User: An antibody for this site has to solve a mixed chemical problem: greasy target side chains sit right beside acidic ones, so it must bury oily surface while also answering negative charge. The target is a STAS domain-containing protein from Candidatus Liptonbacteria. Here are the sequences.

Target: MEQTTTSELVIQKDEIDGVEVFSAFGDLIISTAKGLLGKAEESILEEKSKIVFNLTLIDFMDKFGIGIVVKTCQEIKKENGKFAIILNPVLSELFKKCRLDDYVKIFVCGEGDDLAEKEKEAVNWVRS

Starting antibody, heavy and light variable domains: VH: QVQLVQSGAEVKKPGASVKVSCKASGYTLILRQLHWVRQAPGQGLEYMGWILQIAGSTNYAQKFQGRVTMTRDTSISTVYMEVRRLRSDDTAVYYCATLTMYGSVWGQGTLVTVSS VL: DIVMTQSPSSLSASVGDRVTITCRASQNIFEWLHWYQHEPGKAPKLLIYAASTLQGGVTSRFSGSGSGTDFTLTISTLQPEDFATYYCLQRGSSIKTFGGGTKVDIK

The two are predicted to dock like this:
Amino acid sequence: MEQTTTSELVIQKDEIDGVEVFSAFGDLIISTAKGLLGKAEESILEEKSKIVFNLTLIDFMDKFGIGIVVKTCQEIKKENGKFAIILNPVLSELFKKCRLDDYVKIFVCGEGDDLAEKEKEAVNWVRS
Amino acid sequence: QVQLVQSGAEVKKPGASVKVSCKASGYTLILRQLHWVRQAPGQGLEYMGWILQIAGSTNYAQKFQGRVTMTRDTSISTVYMEVRRLRSDDTAVYYCATLTMYGSVWGQGTLVTVSS
Amino acid sequence: DIVMTQSPSSLSASVGDRVTITCRASQNIFEWLHWYQHEPGKAPKLLIYAASTLQGGVTSRFSGSGSGTDFTLTISTLQPEDFATYYCLQRGSSIKTFGGGTKVDIK
Repeated sequence: MEQTTTSELVIQKDEIDGVEVFSAFGDLIISTAKGLLGKAEESILEEKSKIVFNLTLIDFMDKFGIGIVVKTCQEIKKENGKFAIILNPVLSELFKKCRLDDYVKIFVCGEGDDLAEKEKEAVNWVRS
Repeated sequence: QVQLVQSGAEVKKPGASVKVSCKASGYTLILRQLHWVRQAPGQGLEYMGWILQIAGSTNYAQKFQGRVTMTRDTSISTVYMEVRRLRSDDTAVYYCATLTMYGSVWGQGTLVTVSS
Repeated sequence: DIVMTQSPSSLSASVGDRVTITCRASQNIFEWLHWYQHEPGKAPKLLIYAASTLQGGVTSRFSGSGSGTDFTLTISTLQPEDFATYYCLQRGSSIKTFGGGTKVDIK
């Protein structure tokens, strides 16, 4: 398990059915956001361009965090890859307010949902 | 349900140390940053620092650098906050908490009294 | 660490009054300023996040505004349950900082 040592964000990488799944914990803000993009760029350089971000346990996200998710989506699309994110309901509403729900594929994991099942859904989607 | 349960009140002499525990119930709390905040009698909330339990990483407010250490024992879902070289002005109620855009979960508080 | 200057430190008001509380940050924190209500004997309660977004379940009498370094919490029509201490919290940096608090007392 690889972890970033930034003071405000931990990123864990898993591989599920050939898909790179990045789980982020803490704050996705101006000082941490590029680290998350950097992880996706490393996967692209290894020719792994089917990527999922699990952001359900992010404590805070600012506009730079949103921007980095959009940038990651753009970089993956350039490589003819597929990208999806898993959000909690509060973050999902934030992305909808920014009109990003048609641009970035979003899976919502609500209070009664099984996160492992949502990860499988996202993985299956990016694989197809 | 999600709870943070803290250790009981302590009375200490100046120069001693105190170690307060904070036990999380609920799977997602062990994955979030836990923050420590104190409130001295008649005063406001004072931020002390955080620990991210999954990585063991910490950061401390400048006032507490060198006197405070936060650690964890993931096997029992417990975080510890230790204050060394106690002074009378360290008398306060100490809280562990999550502080997220979704709301906050606070421990019940631990009164630490420092007196000669 | 970012210094938060909150004012006033206390105020007296009557039910029905409009109350305004301010926080000033020592550096730009964008919109990452949150407001908490703290009643003695209870846990602090998040009222407003990201300067102006009302937390779910919080009455619309509370509103927040500002960005950058200057922020305001407004209670439009003070009610008996609003007598409490209010804190701003900046989350624009790794180390969070509370303002000094504003105690709202009954006049």

Advisor: One caution first: the structures and the binding outcomes here all come from a prediction model, and no assay has measured any of them. Residues are numbered sequentially along each chain. In the starting model, heavy-chain L31, L52 and I54 cover the target's V10, F25 and L57. Heavy-chain R32 forms a salt bridge with the target's D59, and light-chain R91 and K96 do so with its D27.

User: Suppose heavy-chain T100G, in CDR-H3, were present. Would this binder become a poorer binder of the target?

Advisor: Yes, a far poorer one, by prediction. T100 rests against the target's D59, and with glycine there the model no longer settles on a reliable placement. Glycine has no side chain to fill that spot, which may be why. The starting design remains the incumbent.

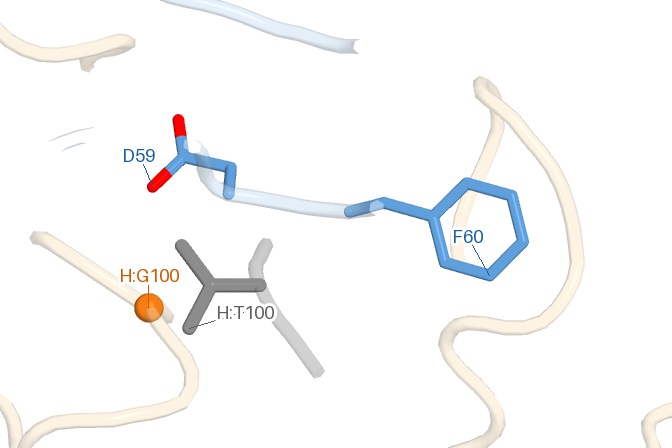
Close-up of heavy-chain T100G, with the old side chain in gray, the new one in orange and the target's D59 and F60 in blue. Dashes in these pictures mark polar contacts in a single prediction; the text follows the consensus of the predictions, so the two can differ.

User: Could you tell me how binding shifts, if at all, with a variant carrying heavy-chain N59H and T100D and light-chain R91F?

Advisor: It is predicted to shift downward. H59 only grazes the target's S7 and E8, where N59 had no steady contact. D100 sits near the target's D59, and F91 gives up R91's salt bridge with D27 for a glancing touch on F60. The likely problem is charge, with a negative group added and a positive one removed beside acids, but the three substitutions can't be separated. The incumbent stays.

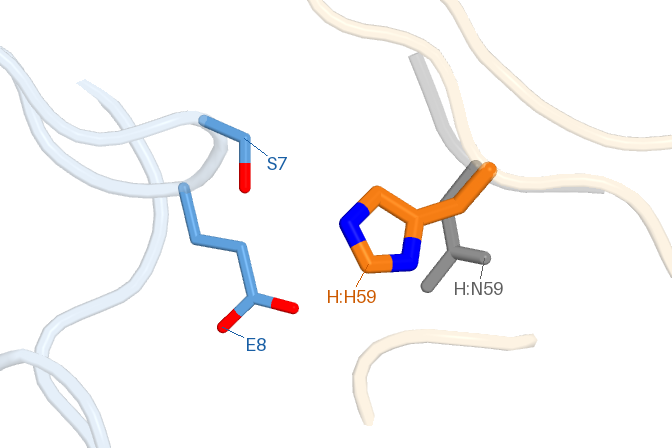
Close-up of heavy-chain N59H near the target's S7 and E8, with the old binder laid onto the new pose.

User: State how the heavy-chain substitutions L31Y and L52D together alter the interaction between the binder and the target.

Advisor: The interaction is greatly diminished, according to the model. L31 covers the target's F25 and L57, and L52 covers V10; with the pair changed, neither position has a dependable pose. Aspartate is a poor match for oily V10, a plausible cause, though L31Y could share the blame. The incumbent is unchanged.

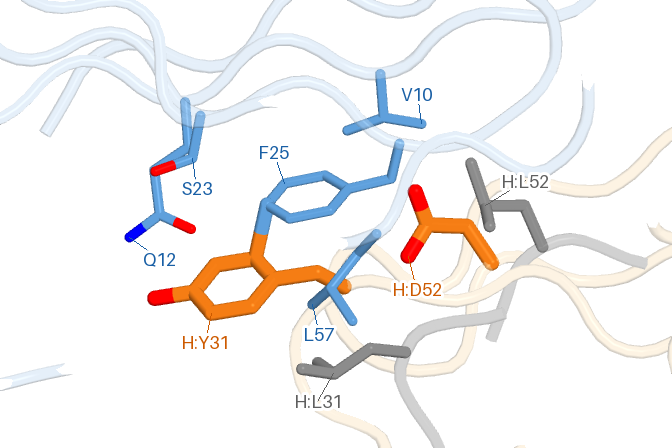
Close-up of heavy-chain L31Y and L52D with the target's V10, Q12, S23, F25 and L57.

User: Suppose heavy-chain T100P and light-chain S94Y were present. Would the binder become a poorer one?

Advisor: Yes, far poorer, as modelled. T100 touches the target's D59, while S94, in CDR-L3, lies against E8 and hydrogen-bonds to it through its own backbone. The variant has no trustworthy pose, so the contacts can't say which substitution does the harm. The incumbent holds.

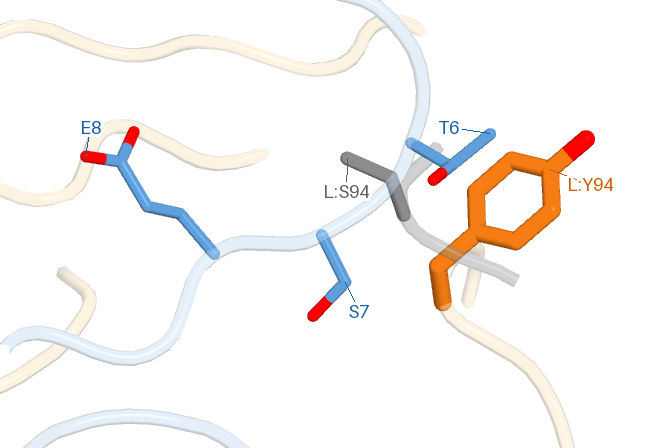
Close-up of light-chain S94Y with the target's T6, S7 and E8.

User: How does binding shift, if at all, with heavy-chain L52F, in CDR-H2?

Advisor: It is predicted to shift strongly upward. L52 reaches only the target's V10; F52 covers V10, F25, G26 and E8. The larger aromatic ring probably buries more of the oily patch. Nearby, I54 loses contact with Q12 but gains a backbone hydrogen bond to Q3. This variant becomes the incumbent, so F52 is carried forward.

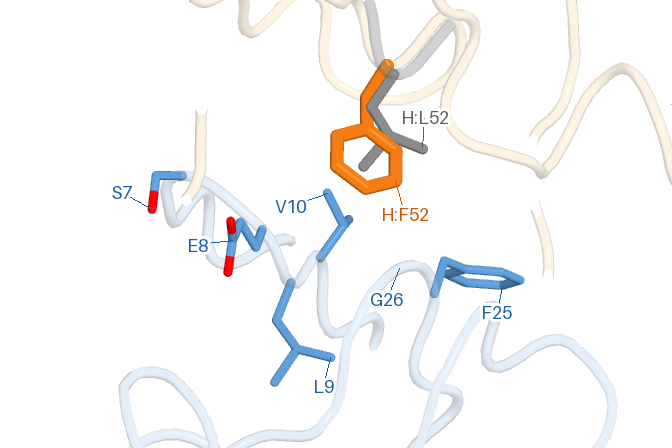
Close-up of heavy-chain L52F with the target's S7, E8, L9, V10, F25 and G26.

User: State how heavy-chain L31K and light-chain A50F, together, alter the interaction.

Advisor: The interaction is enhanced, the model predicts. K31 still lies along the target's F25 and L57, as L31 did. F50, in CDR-L2, now meets V90 and E93, where A50 had no steady contact. The pose also moves: heavy-chain Q33 gains a hydrogen bond to D27, and the S57 side chain gains one to the backbone of S7. Lysine's long carbon chain may keep the oily contact while its charge suits an acidic site. Credit belongs to the pair, and both are carried forward.

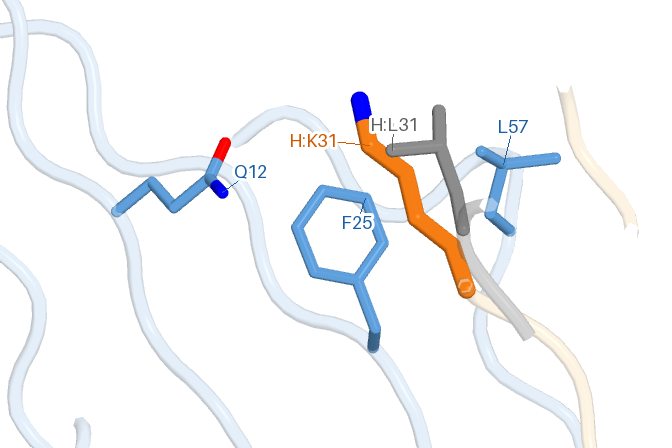
Close-up of heavy-chain L31K with the target's Q12, F25 and L57.

User: Suppose heavy-chain F52W and S57D were present. Poorer binder, or not?

Advisor: A poorer one, in the model's estimate. W52 keeps the target's V10, F25 and G26 but loses E8 and L9. D57 merely brushes T5, and S57's hydrogen bond to the backbone of S7 is gone. The pose shifts too, costing Q33 its contacts with D27 and D59. Tryptophan may simply be too large for this spot, but S57D is an equally open suspect. The incumbent keeps F52 and S57.

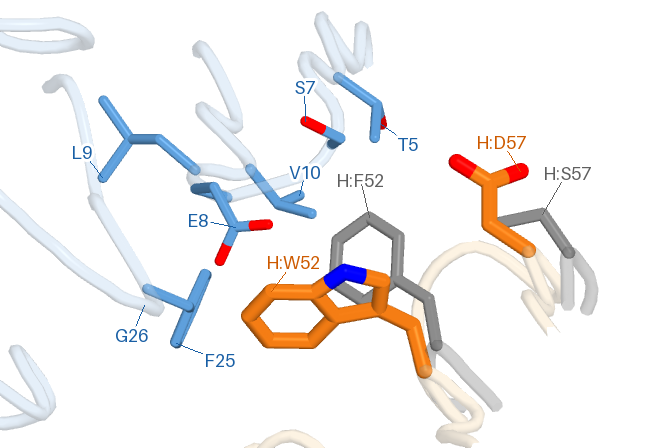
Close-up of heavy-chain F52W and S57D with the target's T5, S7, E8, L9, V10, F25 and G26, the old binder laid onto the new pose.

User: How does binding shift, if at all, with heavy-chain K31E and light-chain K96F?

Advisor: It shifts downward, by prediction. E31 touches the same target residues as K31, F25 and L57, so contact alone doesn't explain the loss. K96 had only skimmed F60, and F96 has no steady contact. Both substitutions remove positive charge facing an acid-rich site, which is a reasonable suspicion for the pair. The incumbent stays.

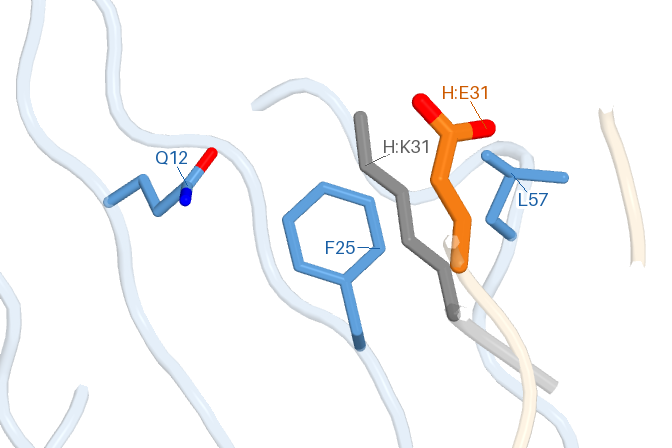
Close-up of heavy-chain K31E with the target's Q12, F25 and L57.

User: State how heavy-chain R32E and M101V with light-chain S93W alter the interaction.

Advisor: It is expected to be greatly diminished. R32 forms a salt bridge with the target's D59, and its side chain hydrogen-bonds to the backbone of L57. M101 covers I58, F60, V90 and L91, while S93 only brushes F60. The variant yields no dependable pose. Putting glutamate opposite D59 should swap attraction for repulsion, though the other two substitutions may contribute. The incumbent is unchanged.

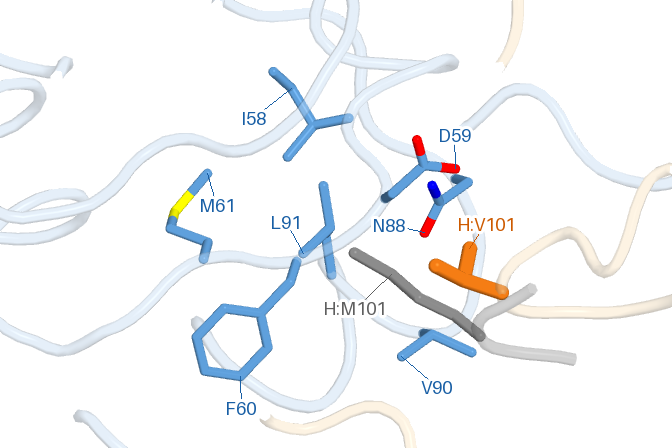
Close-up of heavy-chain M101V with the target's I58, D59, F60, M61, N88, V90 and L91.

User: Suppose heavy-chain Y102F, light-chain F50I and light-chain G92R were present. Would the binder be poorer?

Advisor: Yes, poorer, the model suggests. F102 touches the target's D59, V90 and L91 but leaves N88. I50 trades V90 and E93 for F60, and R92 just grazes I29. The pose shifts, and the hydrogen bonds from Q33 to D27 and from S57 to the backbone of S7 disappear. The contacts don't single out a culprit. The incumbent holds.

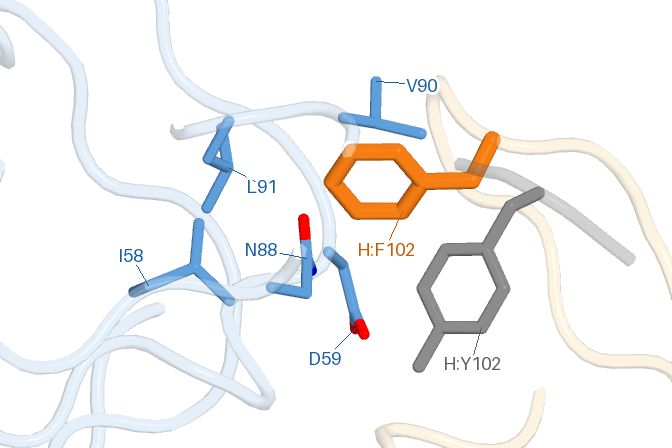
Close-up of heavy-chain Y102F with the target's I58, D59, N88, V90 and L91.

User: And how does binding shift, if at all, with heavy-chain Y102F alone?

Advisor: It is predicted to shift far downward. Oddly, F102 touches more of the target than Y102 does, adding D59 and L91 to N88 and V90. Contact count is therefore no explanation. Phenylalanine lacks tyrosine's hydroxyl, and in the starting model Y102 hydrogen-bonds to N88 and to the backbone of I58, so lost polarity may matter. The incumbent keeps Y102.

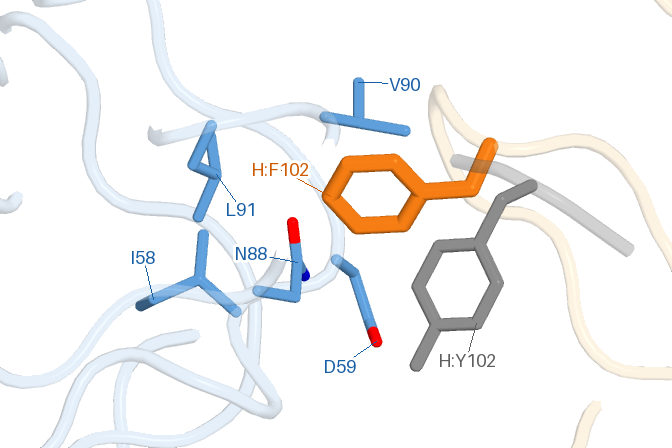
Close-up of heavy-chain Y102F as a single substitution, with the target's I58, D59, N88, V90 and L91.

User: State how the light-chain substitutions W32H, G92L and S94G alter the interaction.

Advisor: The interaction is enhanced, on the model's reckoning. W32 covers the target's F60 and V90; H32 instead meets I29 and hydrogen-bonds to D62. L92 and G94 make backbone hydrogen bonds to S31 and E8, while S94's bond to D27 is lost. The pose shifts, and Q33 again loses D27 and D59, so that loss need not be fatal. Histidine's polarity may suit D62, but the gain belongs to all three, which are carried forward.

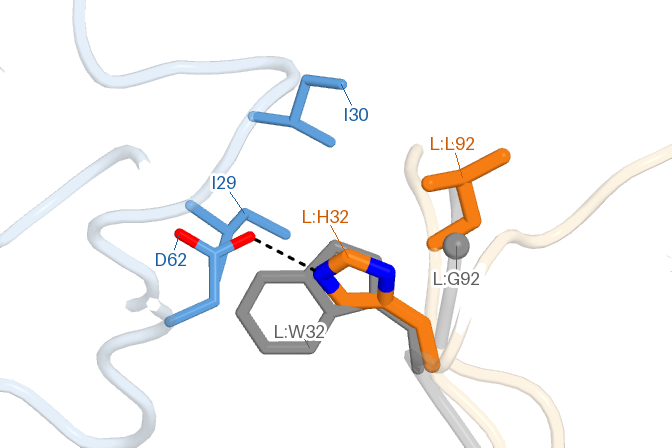
Close-up of light-chain W32H and G92L with the target's I29, I30 and D62, the old binder laid onto the new pose.

User: Suppose heavy-chain L99W with light-chain S93N and G94E were present. Poorer, or not?

Advisor: Poorer, as computed. W99 grazes the target's D59 and F60 just as L99 did, and N93 keeps a light touch on E8 but loses S31. E94 retains the backbone hydrogen bond to E8, yet its side chain now lies against that residue. Two glutamates so close should repel, a likely but unisolated cause. The incumbent stays.

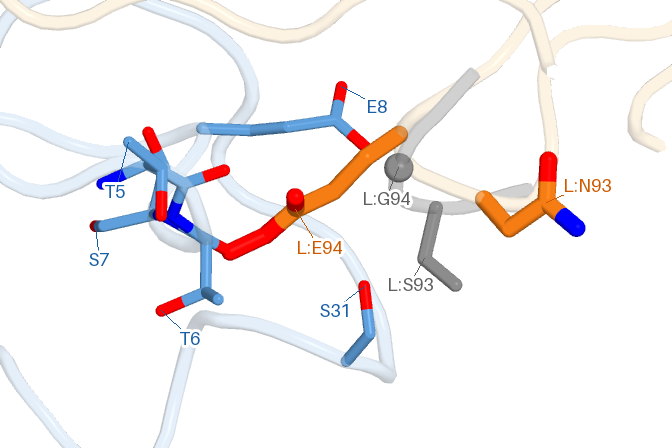
Close-up of light-chain G94E and S93N with the target's T5, T6, S7, E8 and S31.

User: How does binding shift, if at all, with heavy-chain T58Q and light-chain H32Y and F50W?

Advisor: It hardly shifts, by prediction. Position 58 has no steady contact either way. Y32 keeps the target's I29 and the hydrogen bond to D62, and adds contact with I30. W50 retains M61 and D62 but drops F60, and L92 loses its backbone hydrogen bond to S31. Gains and losses may roughly cancel. None of these substitutions is carried forward.

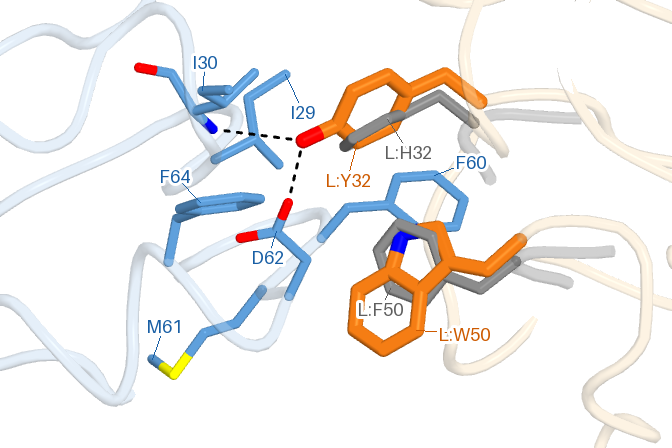
Close-up of light-chain H32Y and F50W with the target's I29, I30, F60, M61, D62 and F64.

User: State how light-chain F50A alters the interaction.

Advisor: It leaves the predicted interaction about as it was. F50 covers the target's F60, M61 and D62, whereas A50 only skims F60. Elsewhere, the R32 side chain gains a hydrogen bond to the backbone of I58, while M101 loses its contact with D59. Such small trades may offset the missing ring. The incumbent keeps F50.

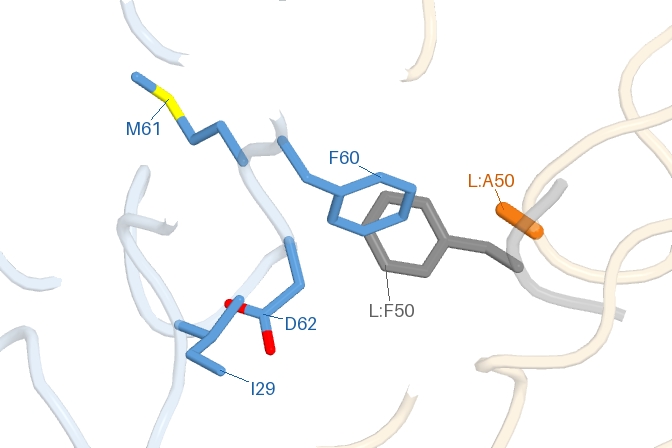
Close-up of light-chain F50A with the target's I29, F60, M61 and D62.

User: Which design stands at the end, and what does it teach about this target?

Advisor: The best is the incumbent from the W32H, G92L and S94G variant, predicted to bind far better than the start. It also carries heavy-chain L31K and L52F and light-chain A50F.

Final antibody: VH: QVQLVQSGAEVKKPGASVKVSCKASGYTLIKRQLHWVRQAPGQGLEYMGWIFQIAGSTNYAQKFQGRVTMTRDTSISTVYMEVRRLRSDDTAVYYCATLTMYGSVWGQGTLVTVSS VL: DIVMTQSPSSLSASVGDRVTITCRASQNIFEHLHWYQHEPGKAPKLLIYFASTLQGGVTSRFSGSGSGTDFTLTISTLQPEDFATYYCLQRLSGIKTFGGGTKVDIK

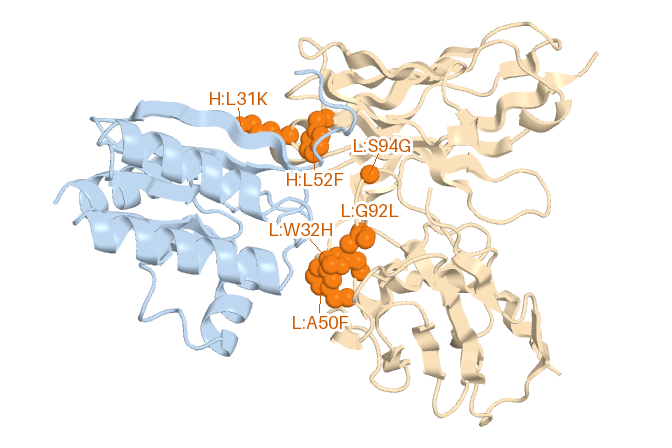
The whole final complex, with the target in pale blue, the binder in pale orange and the side chains that differ from the start as orange spheres.

The predictions favor a phenylalanine at heavy-chain 52, against the target's V10 and F25. Leucine there is weaker, and tryptophan and aspartate appear only in losing combinations. At heavy-chain 31, lysine is favored over glutamate, though only paired substitutions test this.

In CDR-H3, keep T100 beside the target's D59: glycine alone is heavily penalized, and the aspartate and proline variants also lose. Keep Y102 too, since phenylalanine fares far worse even on its own.

Keep positive charge facing the acids: heavy-chain R32 for the target's D59, light-chain R91 for D27 and K96 for E8. Their replacements lose, though always in company. At light-chain 32, histidine or tyrosine can hydrogen-bond to D62. Light-chain 50 is forgiving in the final background, where phenylalanine and alanine rank about equal. At light-chain 94, glycine sits in the best design, while tyrosine and glutamate occur only in losing sets.

Above all, avoid adding negative charge near E8, D27 or D59, and don't judge a substitution by how many residues it touches.